# Point mutations in a minibinder against a DUF4189 domain-containing protein

The target was a DUF4189 domain-containing protein from Hyphomicrobiales.

Target sequence: MRHLAVALPLLWLADATAPAVKPRILAGPEIIAAFEGKTVAGAYADGLAVKETYAVGGAITYWDPRGEDTGNWSVMNNLFCTFYSSMAGGCFRVVQVSANCFDYYAMTTSPEEALNPTGKSAYTARASVQGMASTCPDELQA

Starting binder sequence: MVFIHEAKLNEEGNLEITYSALDEETGIAYPIKSVFDPETGELLSAEKLKDFSEELAEKLAKKTAKEVYEEGLEKYESQ

In silico complex, binder last:
């Protein structure tokens, strides 16, 4: 598999970081692999810009145009949870919608709705990992 | 579920714990400050650290009091 011939299709890419076209819900280990030690940047569903850094060891830093905060992130029960010292956090279902695009749904959103949302911005936030090109569908229209 | 941000003794010698509590009905984690009797673990008071209903803050503080006291005391003693 790691050895590629000229005629090789991508059909057997193992462990690829988003080979599927369809959105998929990340399990806990996949969330850690995607986010640990990374900075994500994106926007809330209403368009407010947001950036978060998920340090190894669980520290989190948060930024939006209105201010900053700090706290802790963790992965529990296949959910990505944030706990801030001065503002609300939460636990989120993480959906990988493309190679470098992730939607955060409140834990109260069913897996079915998270995979098949009924509106354009049913997620709480959409973000991509910095250091790689964003593959979020809405990047060209912002 | 809770996350302990800070645990310290206040001026009265009671255990003051700043934490976030997850409300499973909404999926939102709210920051709260609670004060406990350090010997018995009795919840003495709680206050919200953000604009949300005082009724919800009290409900979450009471619901999570044992977990917060135990984890907060452990954090305090490890410092």
């Amino acid at each position: 598999m790691r050895h590629l011939a000229v005629a090789l299709p991508l059909l057997w890419l193992a462990d690829a970081t988003a080979p599927a076209v369809k959105p998929r819900i990340l399990a806990g280990p996949e969330i850690i692999a995607a986010f640990e030690g990374k900075t994500v940047a994106g926007a809330y569903a209403d368009g407010l810009a947001v950036k978060e850094t998920y340090a190894v060891g669980g520290a989190i830093t948060y930024w939006d145009p209105r201010g900053e905060d700090t706290g802790n992130w963790s992965v529990m029960n296949n959910l990505f949870c944030t706990f801030y010292s001065s503002m609300a956090g939460g636990c989120f279902r993480v959906v990988q919608v493309s190679a470098n695009c992730f939607d955060y749904y409140a834990m109260t959103t069913s897996p079915e709705e998270a995979l098949n949302p009924t509106g354009k911005s049913a997620y709480t936030a959409r973000a991509s990992v910095q250091g790689m090109a964003s593959t979020c569908p809405d990047e060209l229209q912002a | 579920m809770v996350f302990i941000h800070e645990a310290k003794l206040n001026e009265e010698g009671n255990l003051e714990i700043t934490y976030s509590a997850l409300d499973e009905e909404t999926g939102i984690a709210y920051p709260i400050k609670s004060v406990f009797d350090p010997e018995t673990g009795e919840l003495l008071s709680a206050e919200k650290l953000k604009d949300f209903s005082e009724e919800l803050a009290e409900k979450l503080a009471k619901k999570t009091a044992k977990e917060v006291y135990e984890e907060g005391l452990e954090k305090y003693e490890s410092q």

All structures were generated by modelling, and all binding effects were predicted from those models rather than measured.

## P31A

The first variant placed alanine at binder P31, a third-strand residue that rested against target loop residues S86 and M87. The predicted effect was negative, and the starting design remained the current lead. A31 kept the contact with S86 but lost M87, suggesting that a methyl group covered this loop less well than the proline ring.

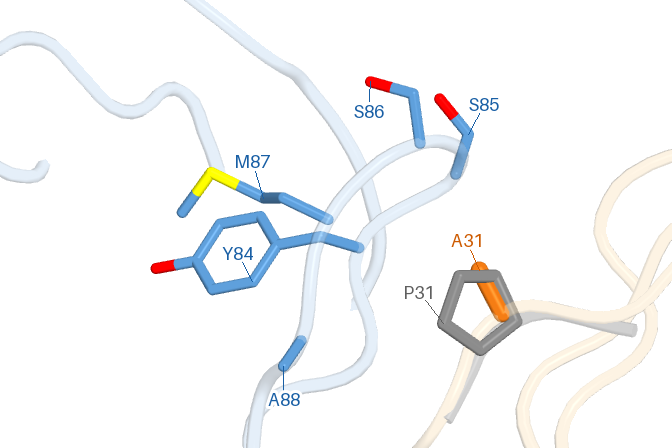
Binder mutation P31A beside target Y84 to A88, with the old side chain in gray, the new one in orange and target residues in blue. These views use one predicted model apiece and draw its polar contacts as dashes; the description keeps to bonds found in a majority of the models.

## K50S

K50, in a binder loop, only grazed target S86. The serine variant came out ahead in the prediction and became the current lead. S50 lay against target M87, and binder P31 gained a contact with target S85. Removing the long, charged lysine may have let this part of the binder settle closer to the uncharged target loop.

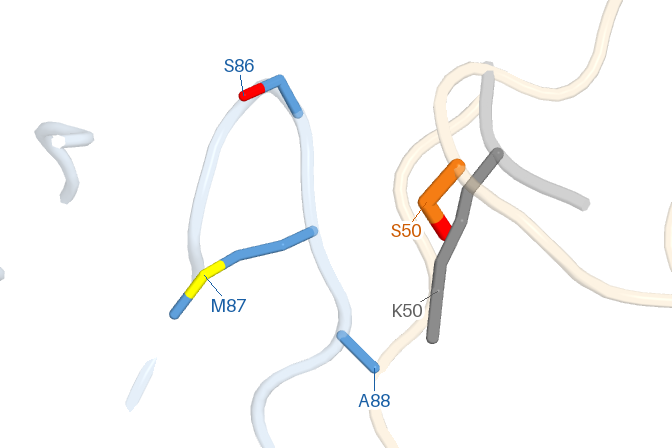
K50S with target residues S86, M87 and A88.

## T18R

Arginine replaced T18, a residue of the binder's second strand that made marginal contact with target S85. The predicted effect was positive, and the current lead now carried K50S+T18R. R18 formed no persistent contact with the target, so the contacts did not explain the gain.

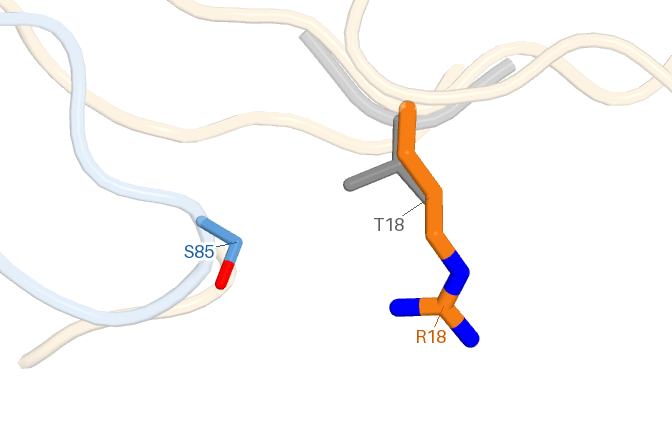
T18R with target residue S85.

## L49F

Binder loop residue L49 brushed target S85 and S86. With phenylalanine there, the variant came out behind the current lead in the prediction. F49 touched the same serines just as lightly, while binder P31 lost its contact with S85. The bulkier ring may have disturbed the neighboring fit without adding useful packing.

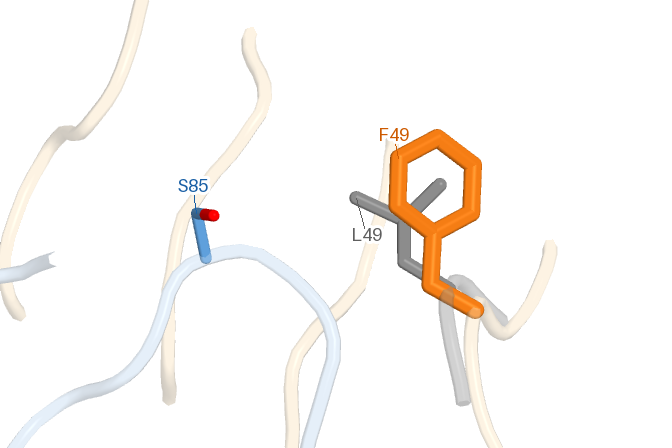
L49F with target residue S85.

## E25D

This mutation shortened E25, a binder loop residue in faint contact with target T108. The predicted effect was neutral, and the current lead was retained. D25 kept both the negative charge and the faint contact, so side-chain length seemed to matter little here.

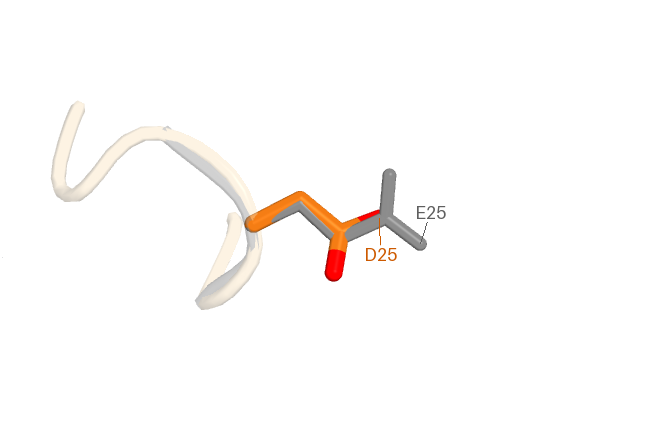
E25D, with no target residue near enough to be drawn.

## H5Y

H5, on the binder's first strand, lay against target F83, Y84 and S85 and hydrogen-bonded to the Y84 backbone. Its replacement by tyrosine had a strongly negative predicted effect. Y5 preserved those interactions and added a hydrogen bond to the F83 backbone. Elsewhere, binder Y30 gained contact with target A88, while binder L22 lost target M107. The larger ring may have shifted the binder at the expense of hydrophobic packing, although the contacts accounted poorly for so large a loss.

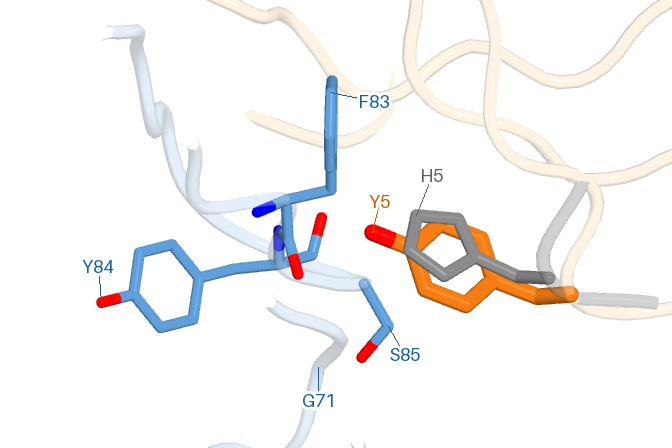
H5Y with target residues G71, F83, Y84 and S85.

## F3Y

Tyrosine added a hydroxyl group to F3, a first-strand binder residue seated against target N72 and F83. The variant came out level with the current lead in the prediction and was not adopted. Y3 made the same contacts, suggesting that the shared aromatic ring supplied the packing and the hydroxyl was simply tolerated.

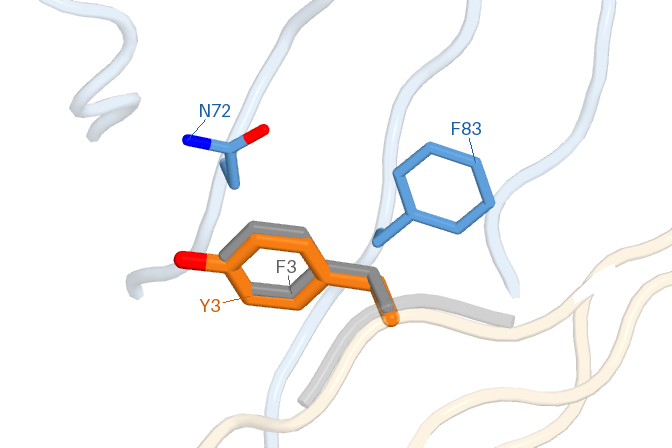
F3Y with target residues N72 and F83.

## H5D

Binder H5, with its contacts along target F83 to S85 and its hydrogen bond to Y84, was next changed to aspartate. The variant came out behind in the prediction. D5 hydrogen-bonded to S85 but lost the histidine's interactions, and binder S20 lost its own bond to the Y84 backbone. Binder Y30 again reached target A88. With tyrosine also disfavored, the site appeared to suit the particular size and hydrogen-bonding geometry of histidine.

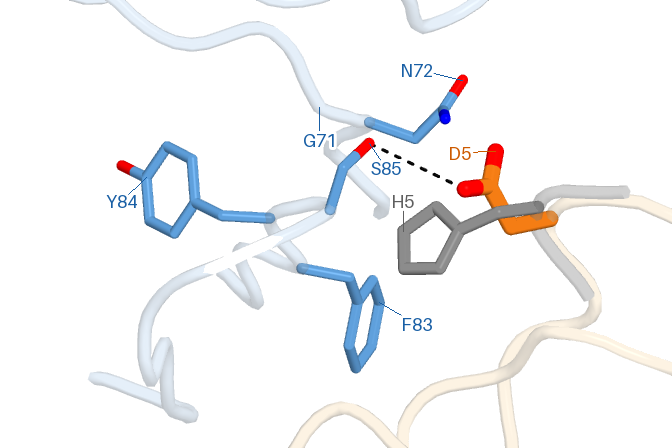
H5D with target residues G71, N72, F83, Y84 and S85.

## L22E

Glutamate was introduced at L22, on the binder's second strand, where leucine nestled against target C91 and M107. The predicted effect was strongly negative. The variant could not be placed reliably on the target, so no new contacts could be assigned. A carboxylate would plausibly be costly to bury against these two nonpolar, sulfur-containing side chains.

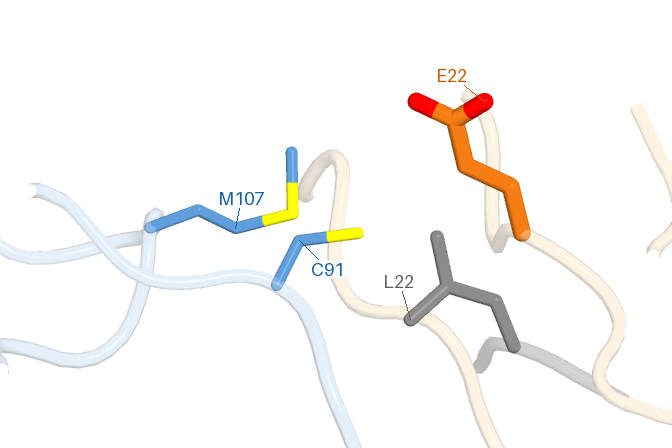
L22E with target residues C91 and M107.

## L49A

Alanine trimmed binder L49, which skimmed target S85 and S86. The prediction was essentially unchanged, and leucine stayed in the current lead. A49 retained both light contacts. Taken with L49F, this suggested that the leucine side chain contributed little, and that the position tolerated less bulk more readily than more.

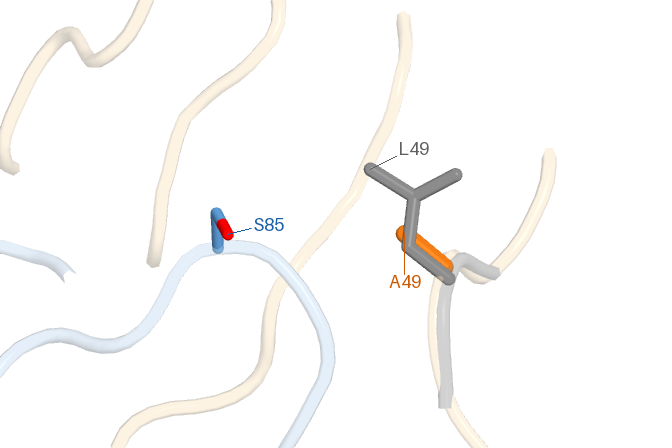
L49A with target residue S85.

## E24Q

This mutation removed the charge of binder loop residue E24, which lightly touched target M107 and T108. The variant came out neither ahead nor behind in the prediction and was set aside. Q24 touched the same residues just as lightly, implying that the charge played little part.

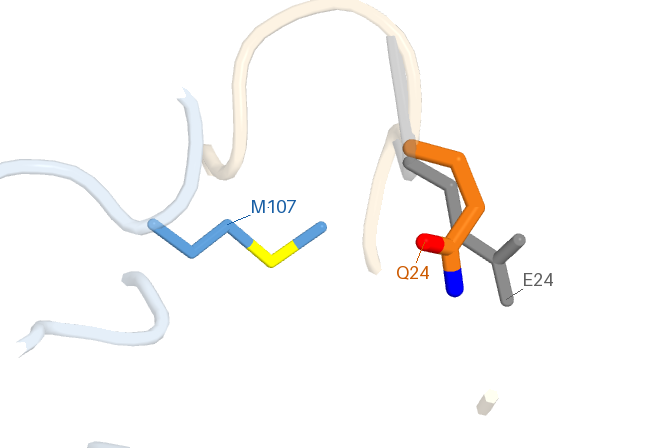
E24Q with target residue M107.

## S50P

Binder S50, which had rested against target M87 since its introduction, was changed to proline. The predicted effect was negative, so serine was kept. P50 had no lasting target contact, and binder P31 lost S85, undoing both contacts gained with K50S. Proline restricts the backbone and may have prevented the loop conformation that serine allowed.

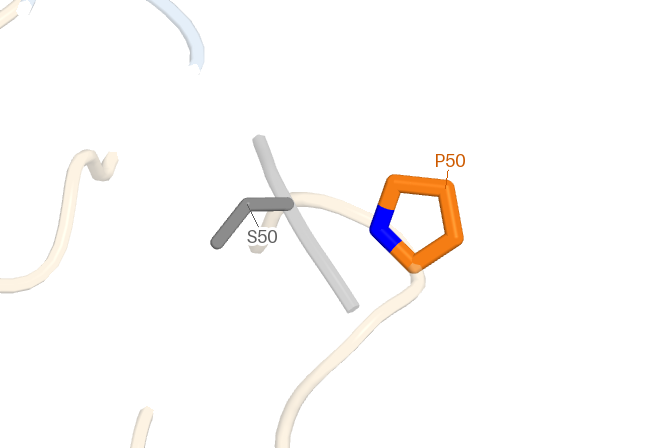
S50P with the old binder superimposed on the new pose and no target residue near enough to be drawn.

## E25Q

Glutamine replaced binder E25, at the fringe of target T108. The predicted effect was negligible, leaving the current lead in place. Q25 kept the same marginal contact. Together with E25D, the result suggested that neither the length nor the charge of this side chain was important.

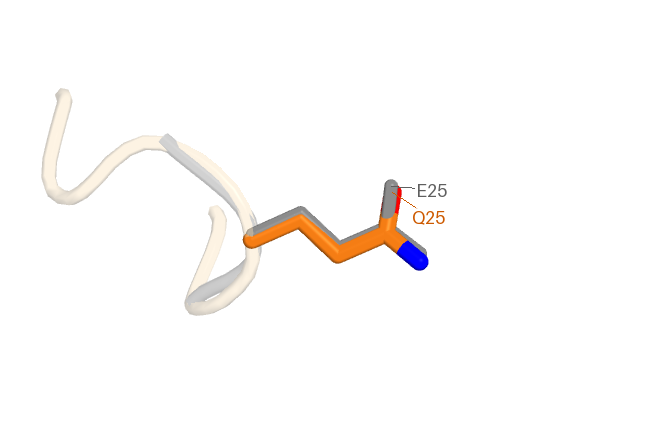
E25Q, with no target residue near enough to be drawn.

## L22S

Binder L22, the partner of target C91 and M107, was exchanged for serine. This variant came out behind the current lead in the prediction. S22 lost both contacts and only grazed target F83, while binder Y30 picked up target A88. Both polar substitutions pointed to a need for a hydrophobic side chain here, with a small neutral group apparently less disruptive than a charged one.

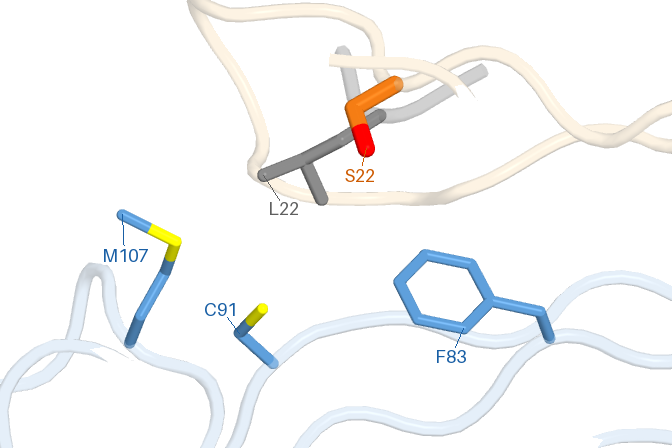
L22S with target residues F83, C91 and M107.

## P31D

In the current lead, binder P31 lay against target S85, S86 and M87. Aspartate at this position put the variant far behind in the prediction. The modelling yielded no dependable binding arrangement. Replacing a rigid, nonpolar ring with a charged group probably spoiled the close fit against the target loop.

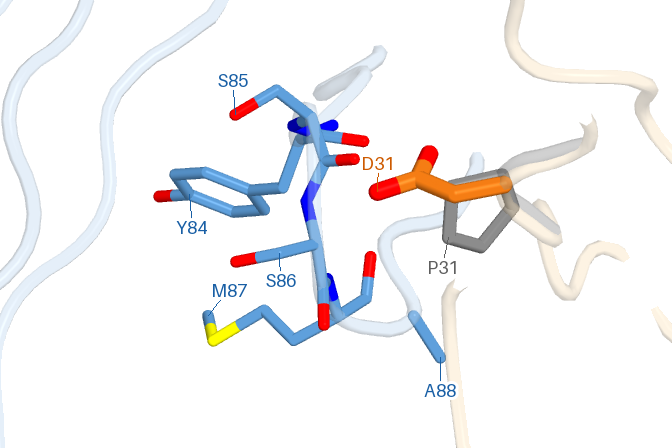
P31D superimposed on the earlier design's pose, with target residues Y84 to A88.

## I28A

I28, on the binder's third strand, made glancing contact with target A88, G89 and G90. Alanine had no appreciable predicted effect and was not carried forward. A28 still skimmed the two glycines, and binder Y30 made contact with A88, so the isoleucine side chain appeared dispensable. The Y30 contact had also arisen in disfavored variants and was no sign of improvement by itself.

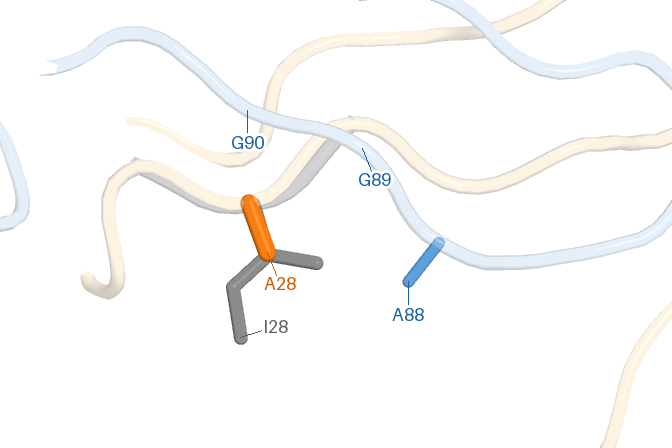
I28A with target residues A88, G89 and G90.

## A29P

Proline replaced A29, a third-strand binder residue that sat against target F83 and G89 and shared a backbone hydrogen bond with G89. The predicted effect was large and negative. P29 kept those interactions and added target G90, and binder Y30 touched target A88, but binder L22 lost target C91. Proline lacks a backbone NH and fits poorly within strands, so it may have distorted the pairing between binder and target strands even though a hydrogen bond survived.

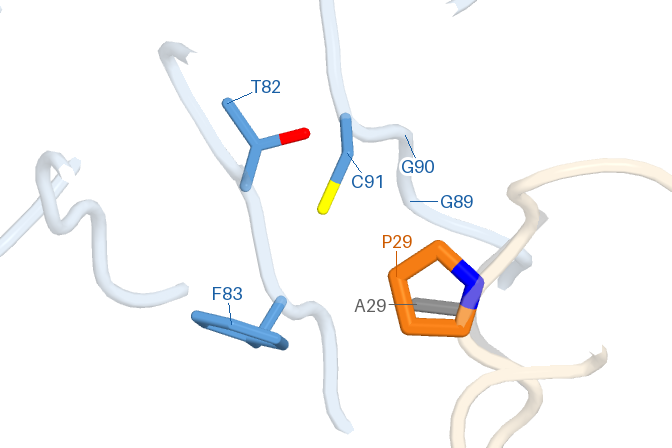
A29P with target residues T82, F83, G89, G90 and C91.

## P31K

Lysine was substituted for binder P31, which spanned target S85 to M87. The variant came out far behind in the prediction. K31 hydrogen-bonded to the backbone of target Y84 and S85 and rested against S86, but no longer reached M87. Three other binder interactions disappeared: H5 with S85, S50 with M87, and the S20 hydrogen bond to Y84. The long side chain probably displaced its neighbors. All three replacements at this position were consistent with a preference for proline's compact, nonpolar ring.

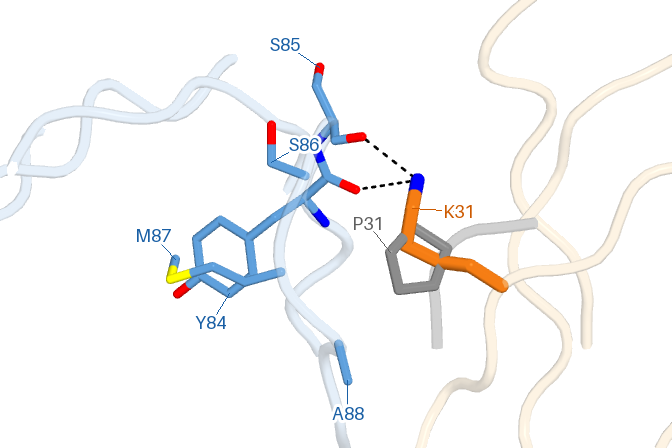
P31K with target residues Y84 to A88.

## The resulting design

The best design overall carried T18R+K50S. It came out far ahead of the starting design in the prediction, and its interface was modelled with confidence.

Final binder sequence: MVFIHEAKLNEEGNLEIRYSALDEETGIAYPIKSVFDPETGELLSAEKLSDFSEELAEKLAKKTAKEVYEEGLEKYESQ

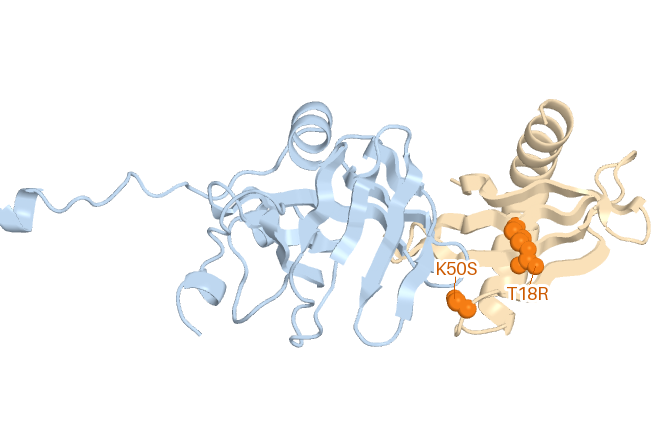
The whole final complex, with the target in pale blue, the binder in pale orange and the side chains that differ from the start as orange spheres.

## What the predictions favored against this target

The modelled interface centered on target F83, which was contacted by binder M1, F3, H5, S20 and A29. M1 also reached target M76, and binder G27 and A29 formed backbone hydrogen bonds with target C91 and G89, respectively. M1, S20 and G27 were never mutated, so their roles rested on the modelled structures alone.

The predictions favored an aromatic ring at binder position 3, histidine at 5, and a hydrophobic residue such as leucine at 22 to cover target C91 and M107. They preferred alanine to proline at 29, within the paired strand. Along the target's S85 to M87 loop, they favored proline at 31 and a small, unconstrained serine at 50. Arginine at 18 was also preferred, without an evident contact to explain it. Peripheral binder positions 24, 25 and 28 tolerated the mutations tried, and 49 accepted a smaller residue.

The predictions argued against charged side chains at binder positions 5, 22 and 31, shrinking 22 or 31, larger rings at 5 and 49, and proline at 29 or 50. New hydrogen bonds did not rescue variants that lost existing packing, so the favored designs kept the close fit around target F83, C91, M107 and the S85 to M87 loop intact.